The target was 3-oxoacyl-[acyl-carrier-protein] reductase from Maritalea myrionectae.

Target sequence: MTANKPAKGALVVGATGGMGQAIALALAERHYQLVLVGRDGKALADLADRCAAVGGTAFTAAIDISDTSSLPDKIEAEIAKLDQLELMVHCAGTYAGGTADEADLAAWDHALDTNFRAFVHISRTALPAINKSGHGAVICIGSLGYAGPAIQVASKQALAGYCERLFEDVREYGTKVCLIRPGFVNTKFVNSARLDRTKMVQPDDIARTMFYVLDMPQTSCPSEIKLRPQFTPYKKS

Starting nanobody, numbered sequentially along the chain: QVQLQESGGGLVQPGGSLRLSCAASGSVSSIYAMGWYRQPPGKQREWVATILRNGDTRYADSVKGRFAISRDNAKNTVYLQMNDLKPEDTAVYYCNAMLIYSNSWGQGTQVTVSS

A model of the two together, with the target as the first chain:
């Protein structure tokens, strides 16, 4: 126990989601101090306990990120609990169904707020602290898919465009920005009647990809990574 | 699903030793980490030790230097070697398999340290 040095700090948004839990546990294994953001306080507390058992420490933040009016203030207060912040991982998202000609606009607005606008507000709030380390990172989990409701596809493409420019804005601080774009990921939240879960990208594969980016020397930044199942997960009829 | 079976508990005098075993079966490839927890009489369950997939080990402060966790991958079995046992170590010991989204637990094995 030689923990006199400041702990590495990470903000994990969407922490109780399928990929978020795997990412939080993997960071905890590397002794990160974590802020875990999600909506479900009981699920956050359970995840924090598991993070502690594998070597991390975790603060939980039950925040609805779709309500951006007070989101920066709430995130600032949580980041202040960390010794230092050098990593933000954004893997929050929600699904809203329907066709463009029949959409429930309130549900579609909520999806855009959750899937894209929240990232803008949270990253803006976290970046000053992340940039101070000189070796920070923003890891954003996007998607490969062009299938699905228009608002879903559009919000994921907005993340891609945003991350491309975001890197230009922060690269001179030594801050990496990487958009990871997975195909089908085997999470407990996936309804997979037509898919073989064993052939999907596994949540641990996402964490491995994140560390590939984080462990890259300061001379290079992997800025976008497509991560596809090696074999088709579609079941034969 | 992962099923866990503990063994090795019993009655021992202060200063003695015991070795607990936990055999895992079922979907063992889904296990992220394995460990031991204990529930002393009238108290809440507390963490004791964890062994990670890479073999790294962690211990609660109260057992450091006295307990050692280890793993036999060929048998899908985790062990807890308990040395220099004290009356405070009296508890039901539970094996834990941590999955990414949940925990799996054994039924528990009683350890009693008494003269």
């Amino acid at each position: 126990m030689t923990a006199n040095k400041p702990a590495k700090g990470a903000l994990v948004v969407g922490a109780t989601g399928g990929m978020g839990q795997a990412i939080a546990l993997a960071l905890a294994e590397r002794h990160y101090q974590l802020v875990l953001v999600g909506r479900d306080g009981k699920a956050l507390a359970d995840l924090a306990d598991r993070c502690a058992a594998v070597g991390g420490t975790a603060f939980t933040a039950a925040i609805d990120i779709s309500d951006t009016s007070s989101l920066p203030d709430k995130i600032e207060a949580e980041i202040a609990k960390l010794d230092q912040l050098e990593l933000m991982v954004h893997c929050a998202g929600t699904y809203a169904g329907g066709t463009a000609d029949e959409a429930d606009l309130a549900a579609w607005d909520h999806a855009l707020d959750t899937n894209f606008r929240a990232f803008v507000h949270i990253s803006r709030t976290a970046l000053p602290a992340i940039n101070k380390s000189g070796h920070g990172a923003v890891i954003c989990i996007g998607s490969l898919g062009y299938a699905g409701p228009a608002i879903q596809v559009a919000s994921k493409q907005a993340l891609a465009g945003y991350c491309e420019r975001l890197f230009e804005d922060v690269r001179e601080y030594g801050t990496k920005v990487c958009l990871i774009r997975p195909g089908f990921v085997n999470t407990k939240f996936v309804n997979s009647a037509r898919l073989d879960r064993t052939k999907m990208v596994q949540p641990d594969d996402i964490a491995r990809t994140m560390f590939y980016v984080l462990d890259m020397p300061q001379t290079s930044c992997p800025s976008e990574i497509k991560l596809r199942p090696q074999f088709t997960p579609y079941k034969k009829s | 699903q992962v099923q866990l079976q503990e063994s090795g508990g019993g009655l021992v005098q202060p200063g003695g030793s015991l070795r607990l075993s936990c055999a895992a079966s079922g979907s063992v490839s889904s296990i992220y980490a394995m460990g031991w927890y204990r529930q002393p009489p009238g108290k809440q369950r507390e963490w004791v030790a964890t062994i990670l997939r890479n073999g790294d080990t962690r211990y609660a402060d109260s057992v450091k230097g006295r307990f050692a966790i280890s793993r036999d991958n060929a048998k899908n079995t985790v062990y807890l070697q308990m040395n220099d046992l004290k009356p405070e170590d009296t508890a039901v010991y539970y094996c834990n398999a941590m999955l990414i989204y949940s925990n799996s637990w054994g039924q528990g094995t009683q350890v009693t340290v008494s003269s």

Every structure and every verdict on binding came from prediction rather than measurement.

The first round made the mutation I100G in the binder's CDR3, where Ile100 lay against target Gln21 and Ala22 and hydrogen-bonded through its backbone to target Arg50. When binding was evaluated, glycine was predicted to hurt it severely. The variant could not be placed reliably on the target, perhaps because glycine both removed a nonpolar anchor and loosened the loop. The starting design remained the template, the best design so far and the basis for the next mutation.

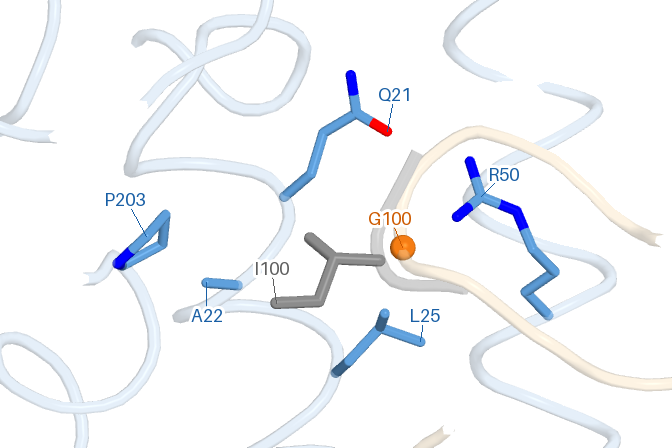
I100G laid onto the earlier design's pose, with the old side chain gray, the new residue orange, and target Gln21, Ala22, Leu25 and Arg50 blue. Only one of the repeated predictions is pictured each time, with dashes for its possible hydrogen bonds; the text goes by what most predictions agree on, which may be fewer bonds.

Round two introduced T50P in CDR2, where the threonine hydrogen-bonded to the backbone of target Ala53. The bottom line was poorer predicted binding, and the template stood. No dependable binding geometry emerged; proline lacks a hydroxyl and may also have distorted the local backbone.

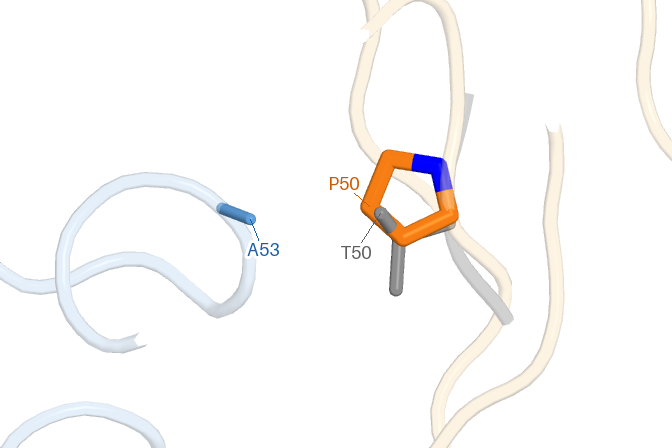
T50P beside target Ala53.

In round three, Y101K replaced a CDR3 tyrosine that touched target Gly18, Gln21, Thr187 and Lys188 and hydrogen-bonded to the Gly18 backbone. Once lysine was in place, the nanobody was predicted to bind more tightly, and this variant became the template. Lys101 rested only against target Gly18, suggesting that the bulky ring had been an awkward fit despite its wider contacts.

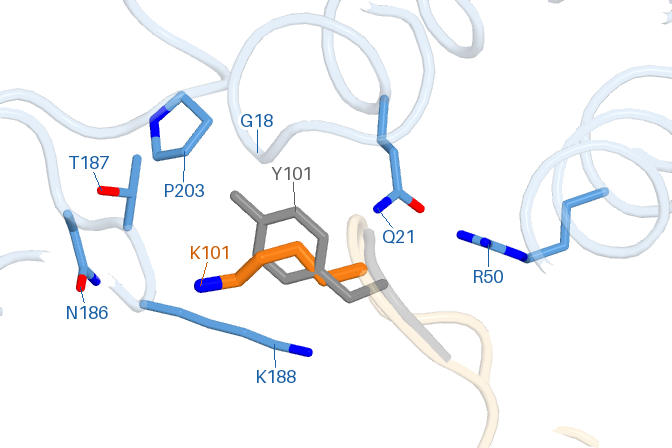
Y101K among target Gly18, Gln21, Thr187 and Lys188.

Round four tested R53N, at a CDR2 arginine that formed a salt bridge with target Asp204. On evaluation, the mutation hurt predicted binding greatly and was dropped. Asn53 found no lasting partner, and binder Arg58 lost its hydrogen bond to the backbone of target Ala53. The short, neutral amide probably lacked both the reach and the charge to engage the carboxylate.

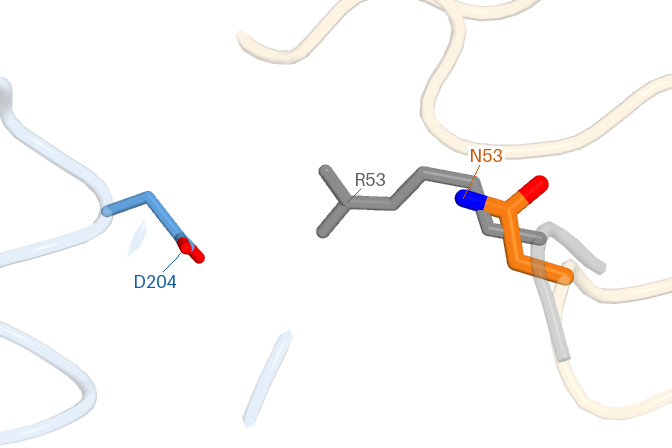
R53N with target Asp204.

Round five brought N103S to CDR3, where the asparagine leaned on target Arg50. The result was improved binding in the model, and the mutation joined Lys101 in the template. Ser103 only grazed Arg50. Meanwhile binder Arg58 gave up its bonds to target Ala52 and Ala53 and its contact with Gly55, instead meeting target His31 and hydrogen-bonding to the backbones of Glu29 and Val54. The smaller side chain may have let the nanobody settle differently.

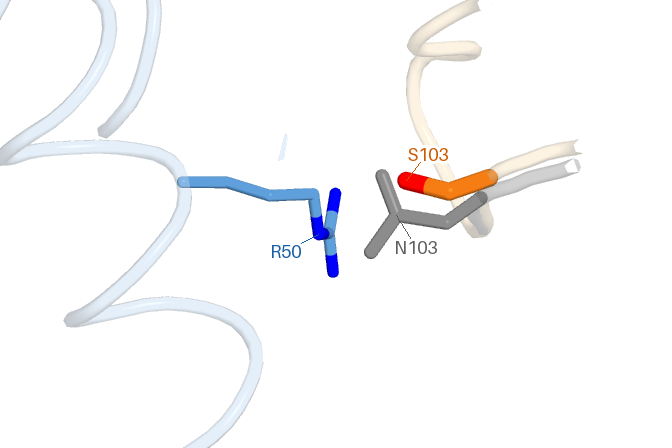
N103S next to target Arg50.

In round six, L52K changed a CDR2 leucine seated against target Glu29 and Val54. With lysine there, the nanobody was expected to bind far more loosely, so the template kept leucine. Lys52 touched Val54 and hydrogen-bonded to its backbone but left Glu29, despite their opposite charges. Binder Arg58 traded its newly gained contacts for target Gly55, and binder Thr50 pressed against target Ala53. A charge was probably unwelcome at this nonpolar contact, especially with binder arginines nearby.

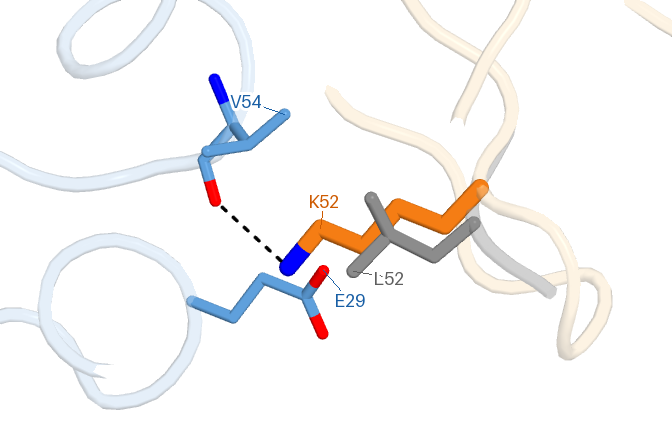
L52K with target Glu29 and Val54.

Round seven examined K101T, at the CDR3 lysine whose sole contact was target Gly18. Threonine was computed to help binding and entered the template alongside Ser103. Thr101 lay against target Gln21 instead. A compact side chain plausibly fitted this helical surface better than a long, flexible one or a large ring.

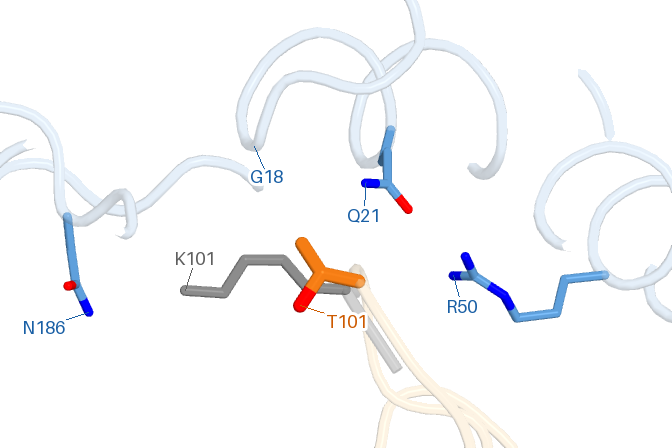
K101T near target Gly18 and Gln21.

Round eight made I100Q, at the binder isoleucine resting on target Gln21 and Ala22. The prediction was much poorer binding, and the template was unchanged. No trustworthy arrangement of the complex was found, so new contacts could not be assigned. A polar amide, costly to strip of water, was presumably a poor substitute for branched hydrocarbon.

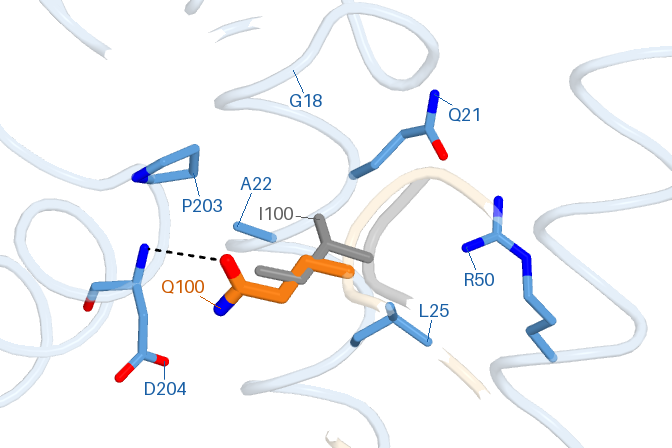
I100Q among target Gln21, Ala22, Leu25 and Arg50.

In round nine, S102D altered a CDR3 serine that just brushed target Arg50. Carrying aspartate, the nanobody was predicted to bind about as before, and the template retained serine. Asp102 also stayed at the fringe of Arg50 and formed no salt bridge, which may explain why the complementary charge earned nothing.

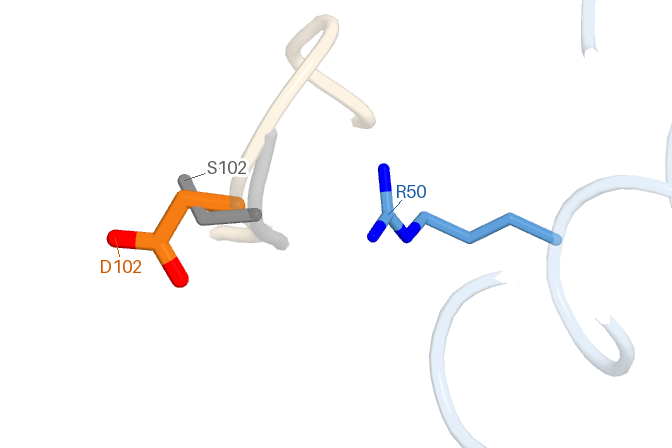
S102D beside target Arg50.

Round ten tested R58Y in CDR2, where the arginine touched target His31 and Val54 and hydrogen-bonded to the Glu29 and Val54 backbones. Evaluation showed a large loss of predicted binding, and the mutation was set aside. Tyr58 lay against target His31, Val54 and Gly55 without those bonds. The contacts alone did not settle the cause, but a broad, rigid ring may have fitted poorly against these loop and helix residues.

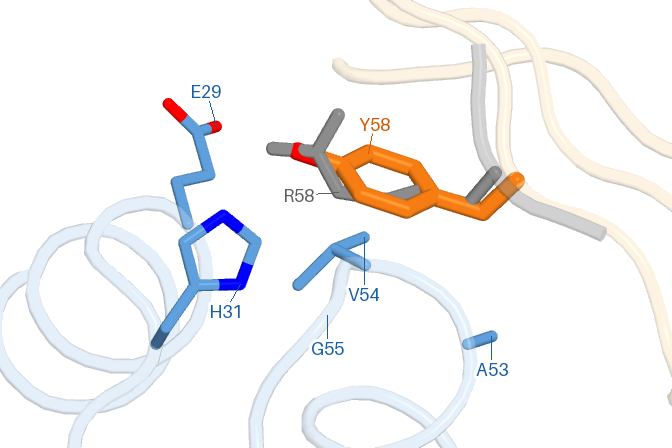
R58Y with target Glu29, His31, Val54 and Gly55.

Round eleven introduced Y32V in CDR1, whose tyrosine covered target Leu25 and Glu29 and hydrogen-bonded to the latter. The outcome was weaker modelled binding, so tyrosine stayed. Val32 scarcely reached Glu29, binder Leu52 and Arg58 both lost their hold on that residue, and Arg58 shifted from target His31 to Gly55. Valine seemed too short to support this cluster of contacts.

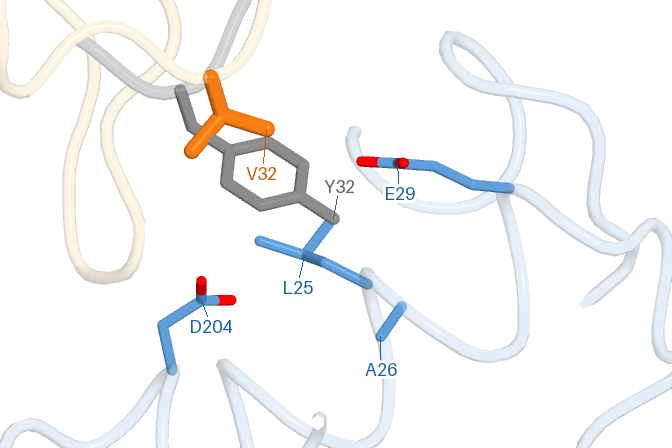
Y32V near target Leu25, Ala26 and Glu29.

In round twelve, R58L replaced the binder arginine that spanned target Glu29, His31 and Val54. With leucine installed, the nanobody was expected to bind much as before, and the template kept arginine. Leu58 touched only Val54. The arginine's hydrogen bonds thus appeared dispensable, pointing to size or shape as the earlier difficulty with tyrosine.

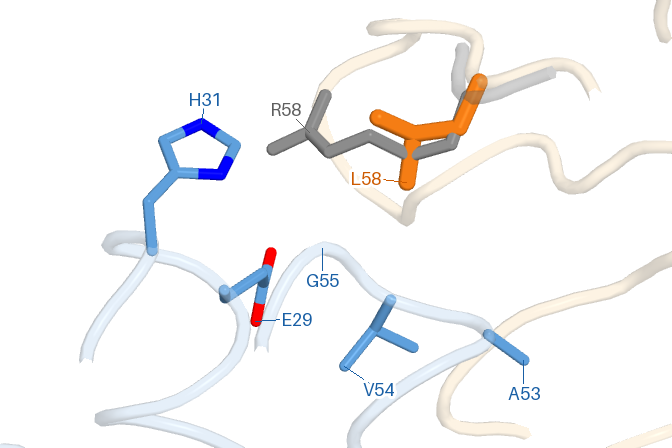
R58L with target Glu29, His31 and Val54.

Round thirteen made I100L, substituting an isomer for the CDR3 residue that sat on target Gln21 and Ala22. The mutation was predicted to hurt binding and was not kept. Leu100 preserved the Ala22 contact and the backbone hydrogen bond to target Arg50 but lost Gln21. The position of the branch apparently mattered in addition to hydrophobicity.

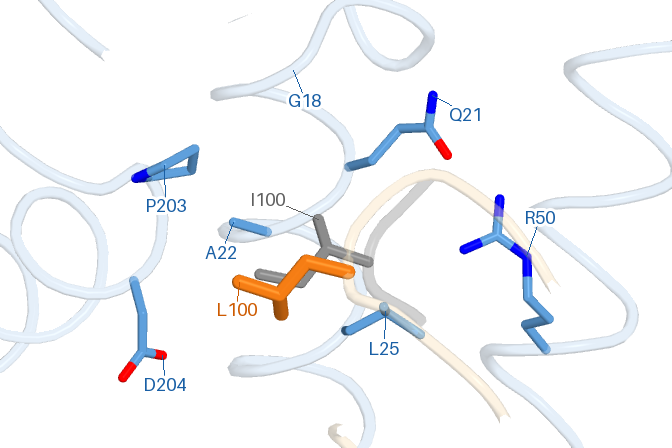
I100L among target Gln21, Ala22, Leu25 and Arg50.

Round fourteen tested S102F, at the binder serine on the edge of target Arg50. The verdict was poorer computed binding, and the template stood. Phe102 made only glancing contact with Arg50, while binder Arg58 parted from target His31. The ring may have nudged the nanobody aside, though the contacts offered no clear explanation.

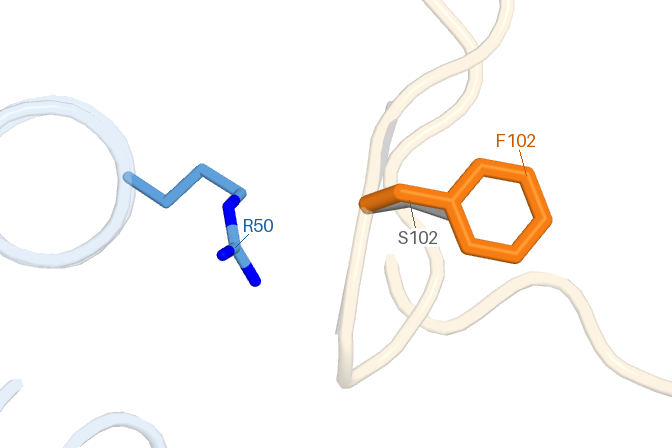
S102F beside target Arg50.

In round fifteen, Y32N replaced the CDR1 tyrosine lying across target Leu25 and Glu29. Once it carried asparagine, the nanobody was predicted to bind more loosely, and the mutation was discarded. Asn32 still hydrogen-bonded to Glu29 but lost the packing against both residues, suggesting that the bond could not stand in for the ring's surface.

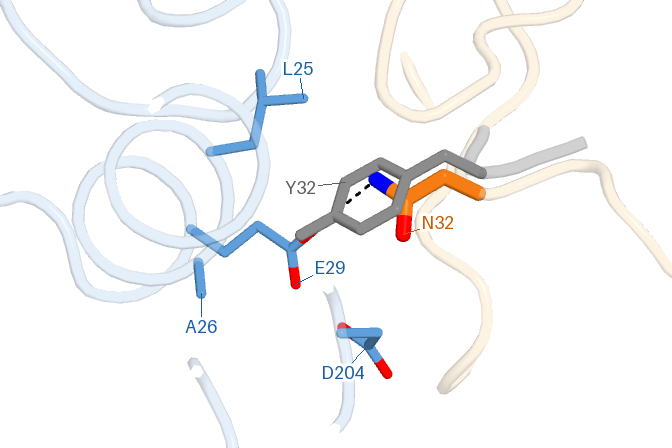
Y32N near target Leu25, Ala26 and Glu29.

The best design overall was the template from round seven, Y101T/N103S relative to the starting nanobody, and it was predicted to bind far better than that starting point.

Final sequence: QVQLQESGGGLVQPGGSLRLSCAASGSVSSIYAMGWYRQPPGKQREWVATILRNGDTRYADSVKGRFAISRDNAKNTVYLQMNDLKPEDTAVYYCNAMLITSSSWGQGTQVTVSS

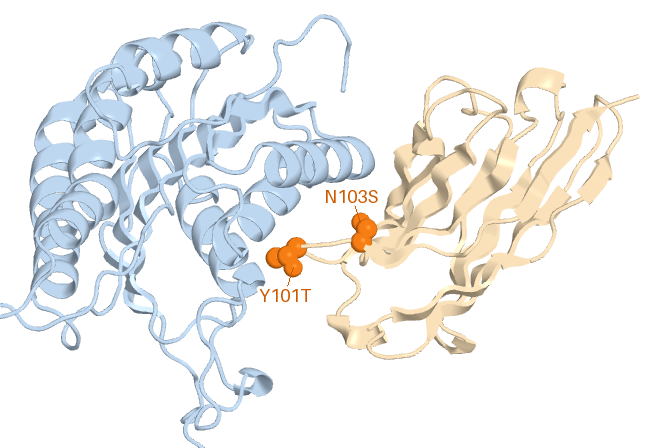
The whole final complex, with the target pale blue, the binder pale orange and the side chains changed by Y101T/N103S as orange spheres.

For this target, the predictions favored a binder that kept Ile100 against target Gln21 and Ala22, a large aromatic Tyr32 across target Leu25 and Glu29, a nonpolar Leu52 on target Glu29 and Val54, and a positive Arg53 paired with target Asp204. Binder Thr50, bonded to the backbone of target Ala53, was preferred to proline, the only alternative tried. Binder Trp47, Met98 and Leu99 also lined the modelled interface but were never varied.

The predicted gains came from small polar residues in CDR3, threonine at 101 and serine at 103, while binder position 58 accepted arginine or leucine and position 102 serine or aspartate. The predictions argued against aromatic rings at 58, 101 and 102, lysine at 52, a short neutral residue at 53, smaller side chains at 32, and even a change as conservative as leucine at 100.